# Fitting a nanobody to ferrous iron transport protein A

How can one binder satisfy a surface that mixes oily side chains, charges of both signs and an exposed strand of backbone? That is the problem posed by this site on ferrous iron transport protein A from a Clostridiaceae bacterium. All structures and effects on binding here are computed predictions, not measurements.

Target sequence: MVPLTCIKPGEECKILRVVGKDNLRSHLKDMGFVPGSSIQLICANCDNVICKLKNTRIAIDQDIARKIMV

Starting nanobody: QVQLQESGGGLVQAGGSLRLSCAASGGTISKLASAWFRQAPGKAREFAAGITSRRDATDYEDSVKGRFTISRDNAKNTMYLQMNSLKPEDTAVYYCAAVDHKGIFIFDASDEYDYWGKGTQVTVSS

The predicted pose of the binder on its target:
């Protein structure tokens, strides 16, 4: 189990869980970051990631992306 | 209030290149997530390319990937779209769009963006 920020660009994986404070976890779940969902890392740098979830592109700060376990 | 102004549109032959510019005022472009959307005649506005705030993470709509490059020049407070190998299918009004930094958002959804330019016409002849 590793944070989303640890996978390589182009890799596709499944979300295992989301961690962090309740309001952040709830918001991430509302956007589709739930266990079993497939996610593809598109691009990452030290500040941001872009991922693809259900045919949408989502931009995420690094600190938030670290809360998404894959 | 952030204002965006596109320039660089025009008529170009298929296979040609064109560079669009999006000058920002009333805000700092490096603090904004920014994107280019395009609208062909009779079609919905669609995402073409986007760039995140602060550091440049980018992505592209599949049909333009490898041909278009989005970039930013922070010193000029300007975003660019370099369009190479243009096809007649690329004919559209191109809009630059931006939004204040958010921790997480739907990068390719037009309703996520608060600031919009007026659009610039790009026409690619065969």

Numbering runs sequentially along each chain, without an antibody scheme. Target residues are marked as such; all others are the binder's.

Initially, the CDR2 loop lies against target N45 to I50, while CDR3 pairs with the backbone of target R57, A59 and D61. Each step adds mutations to the parent sequence, the best design so far, which is replaced only by a predicted improvement.

## Step 1

How does D59T/G103D/F105W stack up against the parent sequence in predicted binding? It falls behind.

In CDR2, T59 cannot make the salt bridge that D59 forms with target R57. In CDR3, D103 keeps its backbone hydrogen bond to target D61 but puts two negative charges close together. W105 makes the same contacts with target A59 as phenylalanine, so the charge changes are the likelier cause.

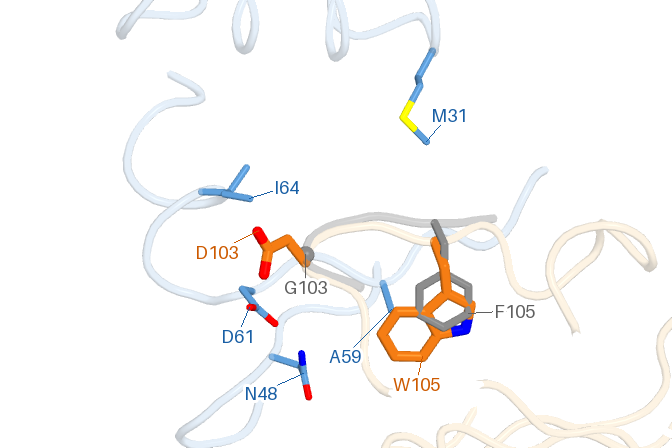
G103D and F105W near target A59, D61 and I64, with old side chains gray, new ones orange and target residues blue. Each close-up shows one of several predicted models, with close polar atoms joined by dashes; the discussion ignores those that don't recur across predictions.

## Step 2

Is A33G/A57L predicted to bind less well than the parent sequence? No, about as well.

Position 33, in CDR1, has no steady target contact either way. In CDR2, A57 touches only target I50, whereas leucine spreads over target C43, A44, N45, N48, V49 and I50. Meanwhile D59 loses some packing. Broader contact alone does not guarantee a gain.

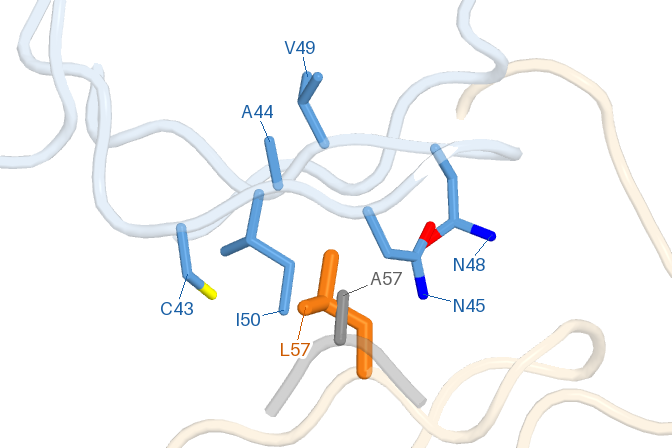
A57L beside target C43 to N45 and N48 to I50.

## Step 3

Does D59V/D108T leave predicted affinity intact? No, it drops.

Both aspartates, one from CDR2 and one from CDR3, form salt bridges with target R57. Valine and threonine still touch that arginine, but neither offsets its charge, and hydrogen bonds to it also disappear. Packing seems a poor substitute here.

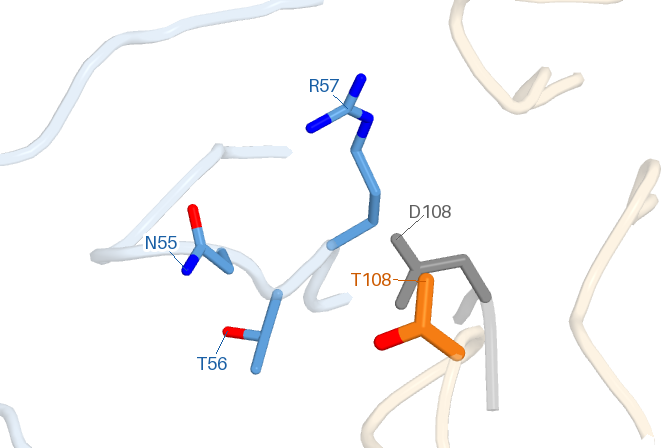
D108T beside target N55, T56 and R57.

## Step 4

Does G103H/I104N retain less predicted affinity than the parent sequence? Yes, far less.

No reliable pose emerges, so only the parent's contacts offer clues. G103 lies against target D61, and I104 sits in a hydrophobic patch of target M31, F33, I58 and I60. Histidine may crowd the first site, and polar asparagine probably suits the second badly.

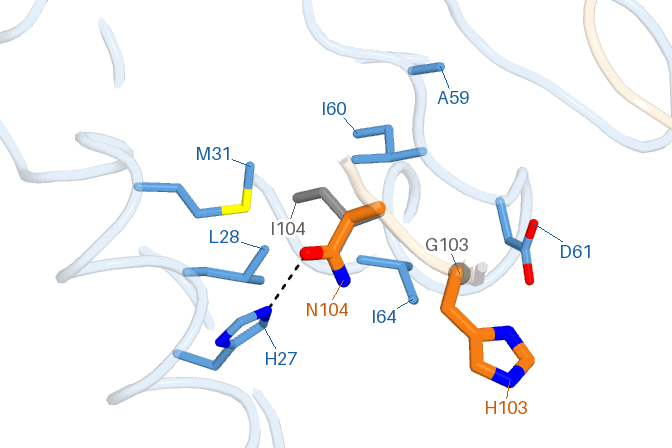
G103H and I104N with target L28, M31, I60 and D61.

## Step 5

Does A57L/F105Y/F107I improve or spoil predicted binding? It improves it, and this variant becomes the parent sequence.

L57 again covers the target surface around N45 and I50. In CDR3, Y105 preserves the contacts with target A59, while I107 keeps the backbone bond to target R57 but touches fewer residues than phenylalanine. Leucine's wider coverage may help, but it brought no gain in step 2, so the credit stays with the combination.

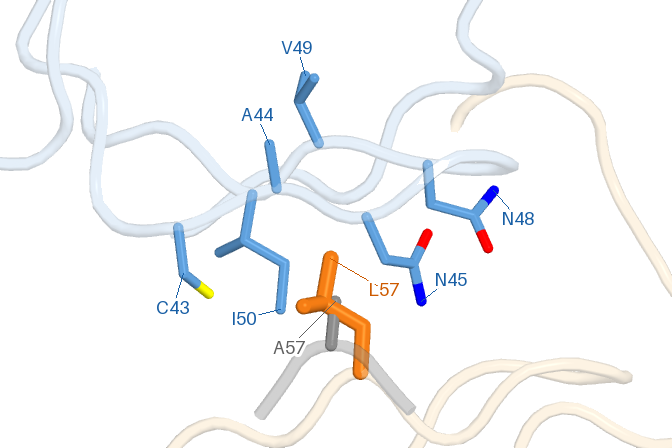
A57L with target C43 to N45 and N48 to I50.

## Step 6

Where does D56G/D100E stand against the parent sequence in predicted binding? Ahead, so both mutations carry forward.

Position 56 only grazes target N45, and position 100, in CDR3, has no steady contact before or after. Elsewhere, R54 gains a salt bridge with target D61, R55 a hydrogen bond involving the backbone with target D47, and I107 packing against target I50. Glycine may let CDR2 settle better, though its effect is not isolated.

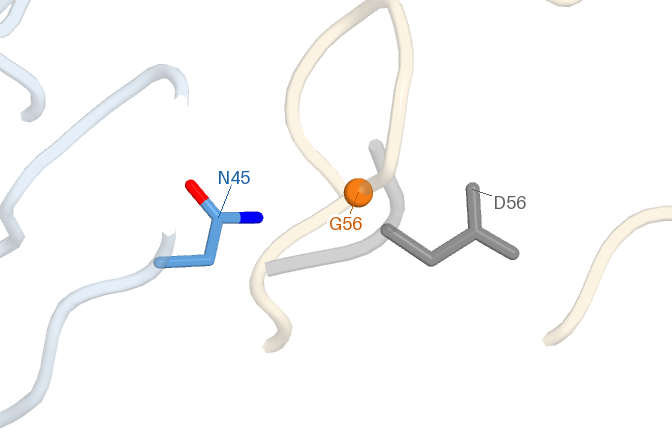
D56G near target N45.

## Step 7

Is D59Y/I104V/I107P expected to bind less well than the parent sequence? Yes, much less well.

The complex cannot be modelled with confidence, but each mutation is a plausible culprit. Tyrosine removes a countercharge for target R57, valine shortens the side chain in the hydrophobic patch, and proline lacks the backbone NH that strand pairing with target R57 can use.

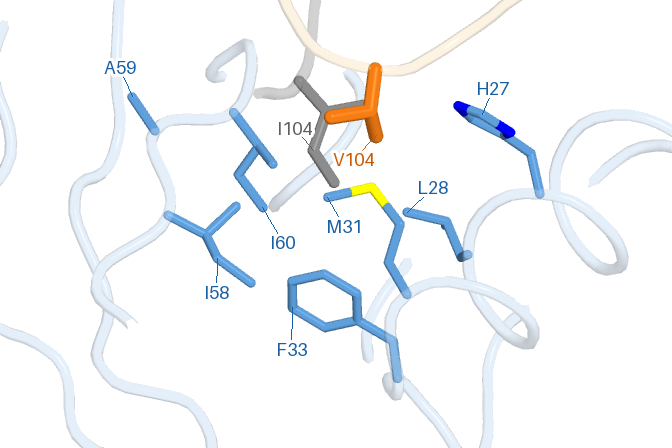
I104V with target M31, F33, I58 and I60.

## Step 8

Does predicted affinity survive D111Y/D114K? Yes, it is essentially intact.

Neither CDR3 position steadily touches the target, before or after, which probably explains why even a charge reversal is tolerated. R55 loses its salt bridge with target D47 at no evident cost.

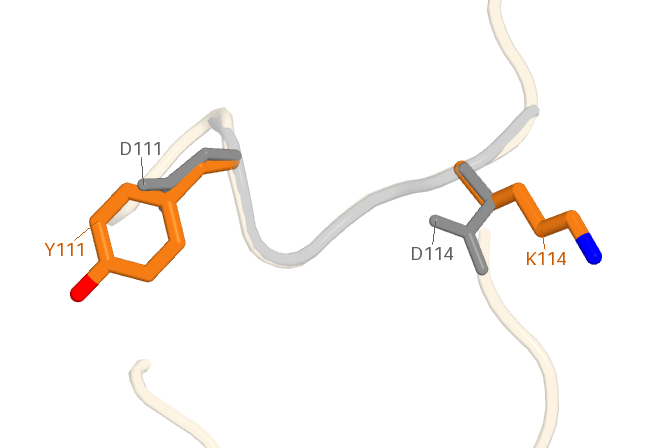
D111Y and D114K, with no target residue close enough to draw.

## Step 9

Does A33G/S34M/D114K retain less predicted affinity than the parent sequence? No, about the same.

The two CDR1 positions and position 114 all stay clear of the interface. Small shifts elsewhere, including a hydrogen bond from D108 to the backbone of target R57, bring no net advantage.

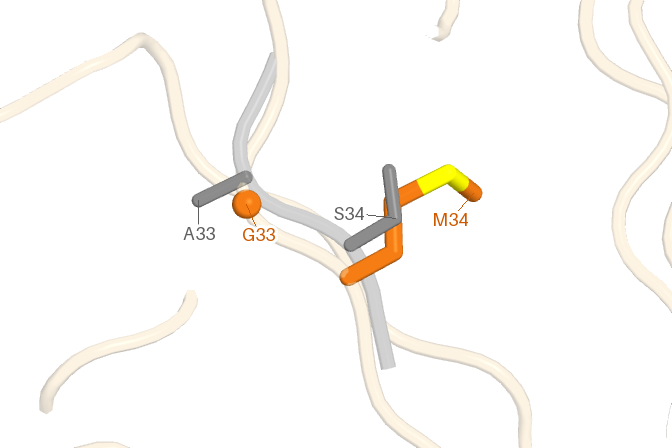
A33G and S34M, with no target residue within drawing range.

## Step 10

Does S34M/S110A/D111Y help or harm predicted binding? It seems to do neither.

All three side chains become more hydrophobic, but none has a lasting target contact in either form, so the added nonpolar surface presumably has no partner.

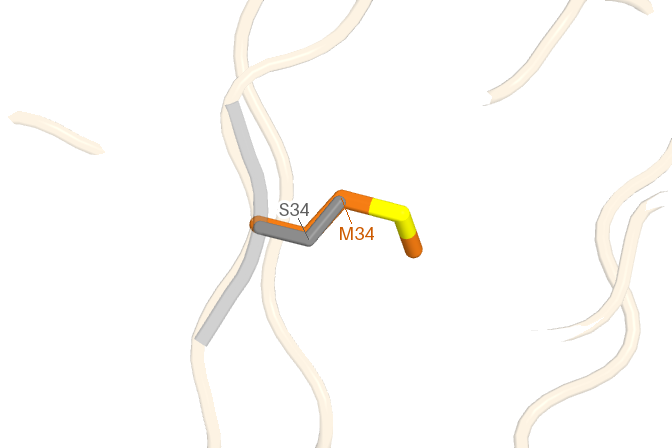
S34M, with no target residue near enough to show.

## Step 11

How does R54E/L57E compare with the parent sequence in predicted binding? It falls far behind.

R54 packs against target D47 and pairs with target D61; glutamate, probably repelled by these acids, loses both contacts. E57 gains a hydrogen bond to target N45 but covers much less surface than leucine. This part of CDR2 appears a poor place for negative charge.

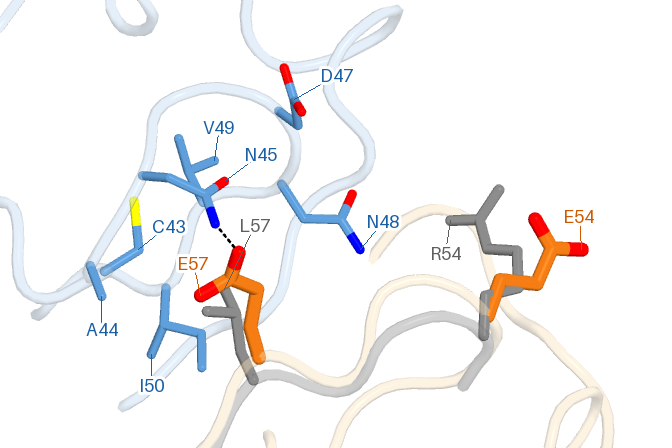
R54E and L57E with target N45, D47, N48 and I50.

## Step 12

Is L57I/D108Q predicted to bind less well than the parent sequence? No, just about as well.

Isoleucine reaches the same target residues as leucine. Q108 trades the salt bridge with target R57 for a hydrogen bond to its backbone. Unlike step 3, this variant keeps D59, which may be countercharge enough.

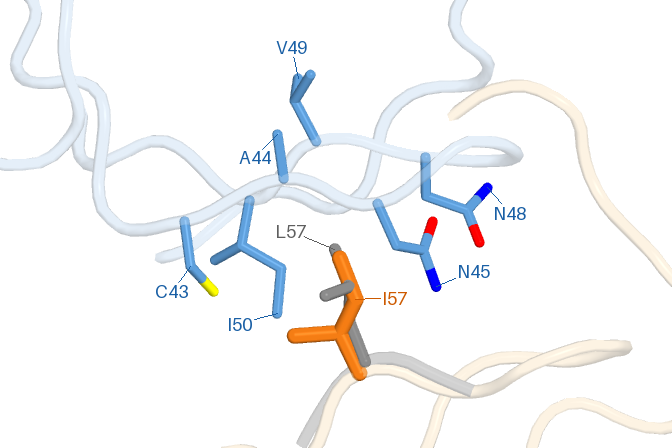
L57I beside target C43 to N45 and N48 to I50.

## Step 13

Does G103A/Y105F leave predicted affinity intact? Yes, it does.

A103 keeps the backbone bond to target D61 and adds packing there, so a methyl group evidently fits. F105 contacts target A59 just as tyrosine does, suggesting that the hydroxyl matters little.

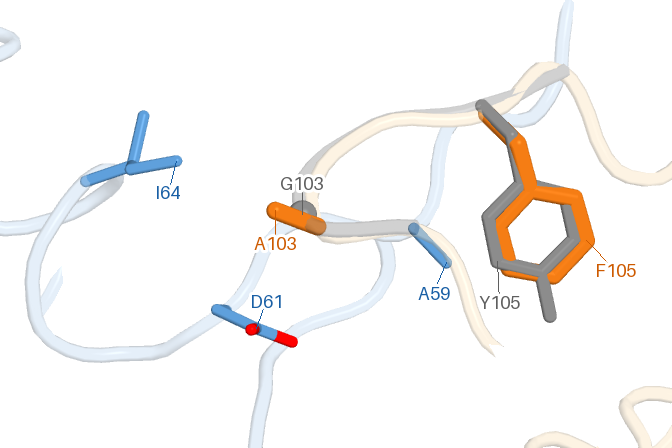
G103A and Y105F with target A59, D61 and I64.

## Step 14

Does R55Y/L57I retain less predicted affinity than the parent sequence? Yes, it retains less.

Y55 still lies against target C46 and D47 but cannot form arginine's salt bridge with the latter. I57 keeps leucine's contacts and was tolerated in step 12, which points to R55Y. Since that bridge also vanishes harmlessly in step 8, arginine's overall charge or shape may matter more than the single pairing.

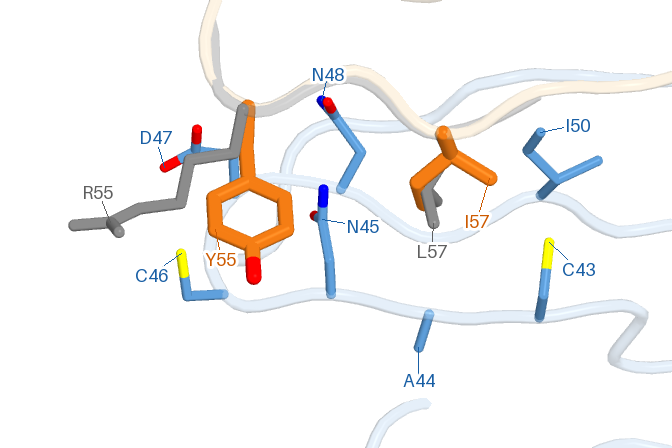
R55Y and L57I with target N45, C46, D47 and I50.

## Step 15

Does S53H/L57F improve or spoil predicted binding? It spoils it badly.

In CDR2, S53 only brushes target N48, whereas histidine hydrogen-bonds to target N48 and D61. F57 keeps most of leucine's contacts but misses target V49. Meanwhile R54 loses its bridge to target D61, and R55 loosens from target D47. The two rings may be pushing the loop out of position.

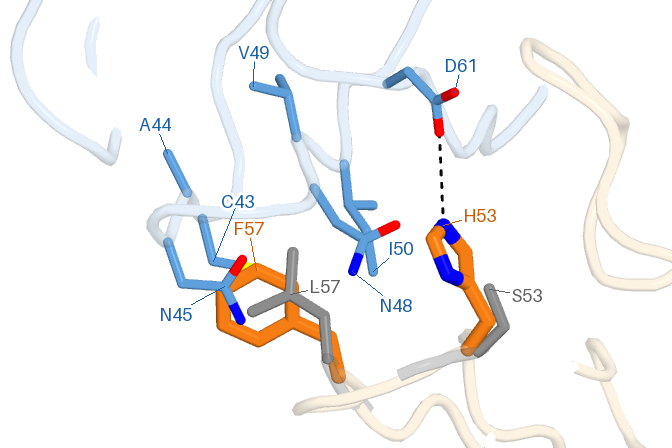
S53H and L57F with target N45, N48, I50 and D61.

## Step 16

How does G56M/I104V stack up against the parent sequence in predicted binding? It lands far behind.

V104 touches target L28, M31 and I60 but no longer reaches target F33 or I58. M56 merely grazes target N45, yet nearby R54 loses its contacts with target D47 and D61. A less well filled patch, a stiffer CDR2, or both could be responsible.

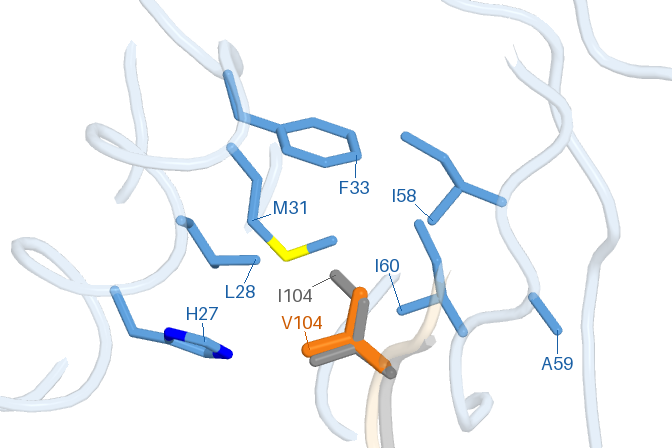
I104V with target L28, M31, F33, I58 and I60.

## Step 17

Is V99P/S110A expected to bind less well than the parent sequence? No, it is predicted to bind better and becomes the new parent.

Neither CDR3 position steadily contacts the target. T52 gains packing on target N48 and I50, and S53 a hydrogen bond to target N48, while R54 and H101 let go of target D61. The contacts do not clearly explain the gain. Proline may steady the base of CDR3, since S110A was part of a neutral set in step 10.

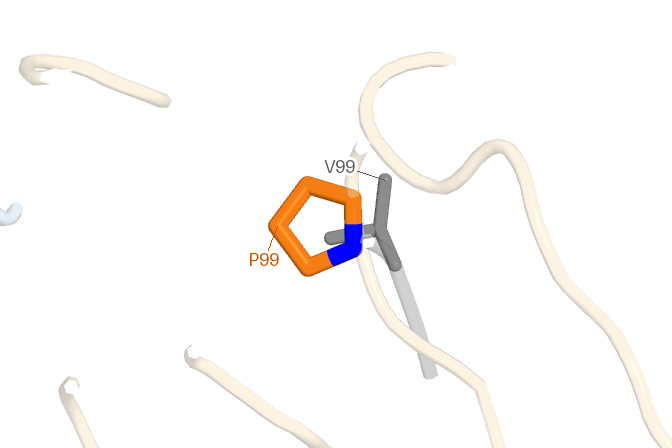
V99P, with no target residue close enough to draw.

## Step 18

Does R55I/Y105M/I106S leave predicted affinity intact? No, it drops sharply.

I55 loses the salt bridge with target D47. M105 keeps its backbone bond to target A59 but not the ring's packing, and S106 gives up isoleucine's contact with target T56. Both loops are disturbed, so the blame cannot be divided.

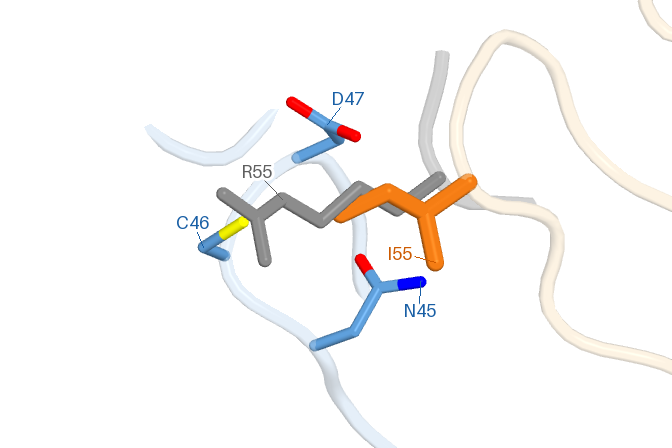
R55I beside target N45, C46 and D47.

## Step 19

Does R55Y/G56L retain less predicted affinity than the parent sequence? Yes, far less.

No trustworthy pose results. Tyrosine removes the positive charge facing target D47, and leucine replaces a flexible glycine beside target N45 and N48. The loss is larger than with R55Y in step 14, hinting that bulk at position 56 adds to the damage.

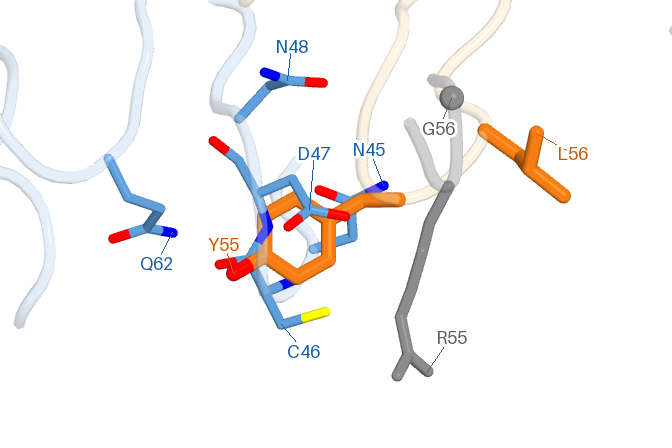
R55Y/G56L laid onto the earlier design's pose, with target N45, C46, D47 and N48.

## What this target wants

The best design comes from step 17. It carries D56G/A57L/V99P/D100E/F105Y/F107I/S110A and is predicted to bind far better than the starting nanobody, with a confidently modelled interface.

Final sequence: QVQLQESGGGLVQAGGSLRLSCAASGGTISKLASAWFRQAPGKAREFAAGITSRRGLTDYEDSVKGRFTISRDNAKNTMYLQMNSLKPEDTAVYYCAAPEHKGIYIIDAADEYDYWGKGTQVTVSS

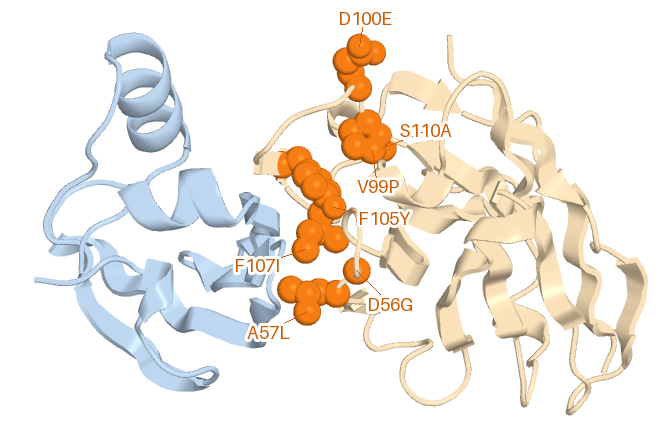
The whole final complex, with the target pale blue, the binder pale orange and side chains that differ from the start as orange spheres.

In CDR3, the predictions favor backbone pairing from positions 103, 105 and 107 to target D61, A59 and R57. The supporting side chains are glycine or alanine at 103, isoleucine at 104 in the hydrophobic patch, phenylalanine or tyrosine at 105, and isoleucine at 106 and 107.

In CDR2, they favor small polar residues at 52 and 53 by target N48, arginines at 54 and 55 facing target D47, glycine at 56, and leucine or isoleucine at 57. Target R57 is best met by D59, with aspartate or glutamine at 108. Positions 33, 34, 111 and 114 seem to matter little, while proline at 99 may help indirectly.

The predictions argue against acids facing target D47 or D61, bulk at 53 or 56, a shorter or polar residue at 104, proline at 107, and giving up R55 or D59. Because the mutations were always made in groups, each of these preferences is an inference.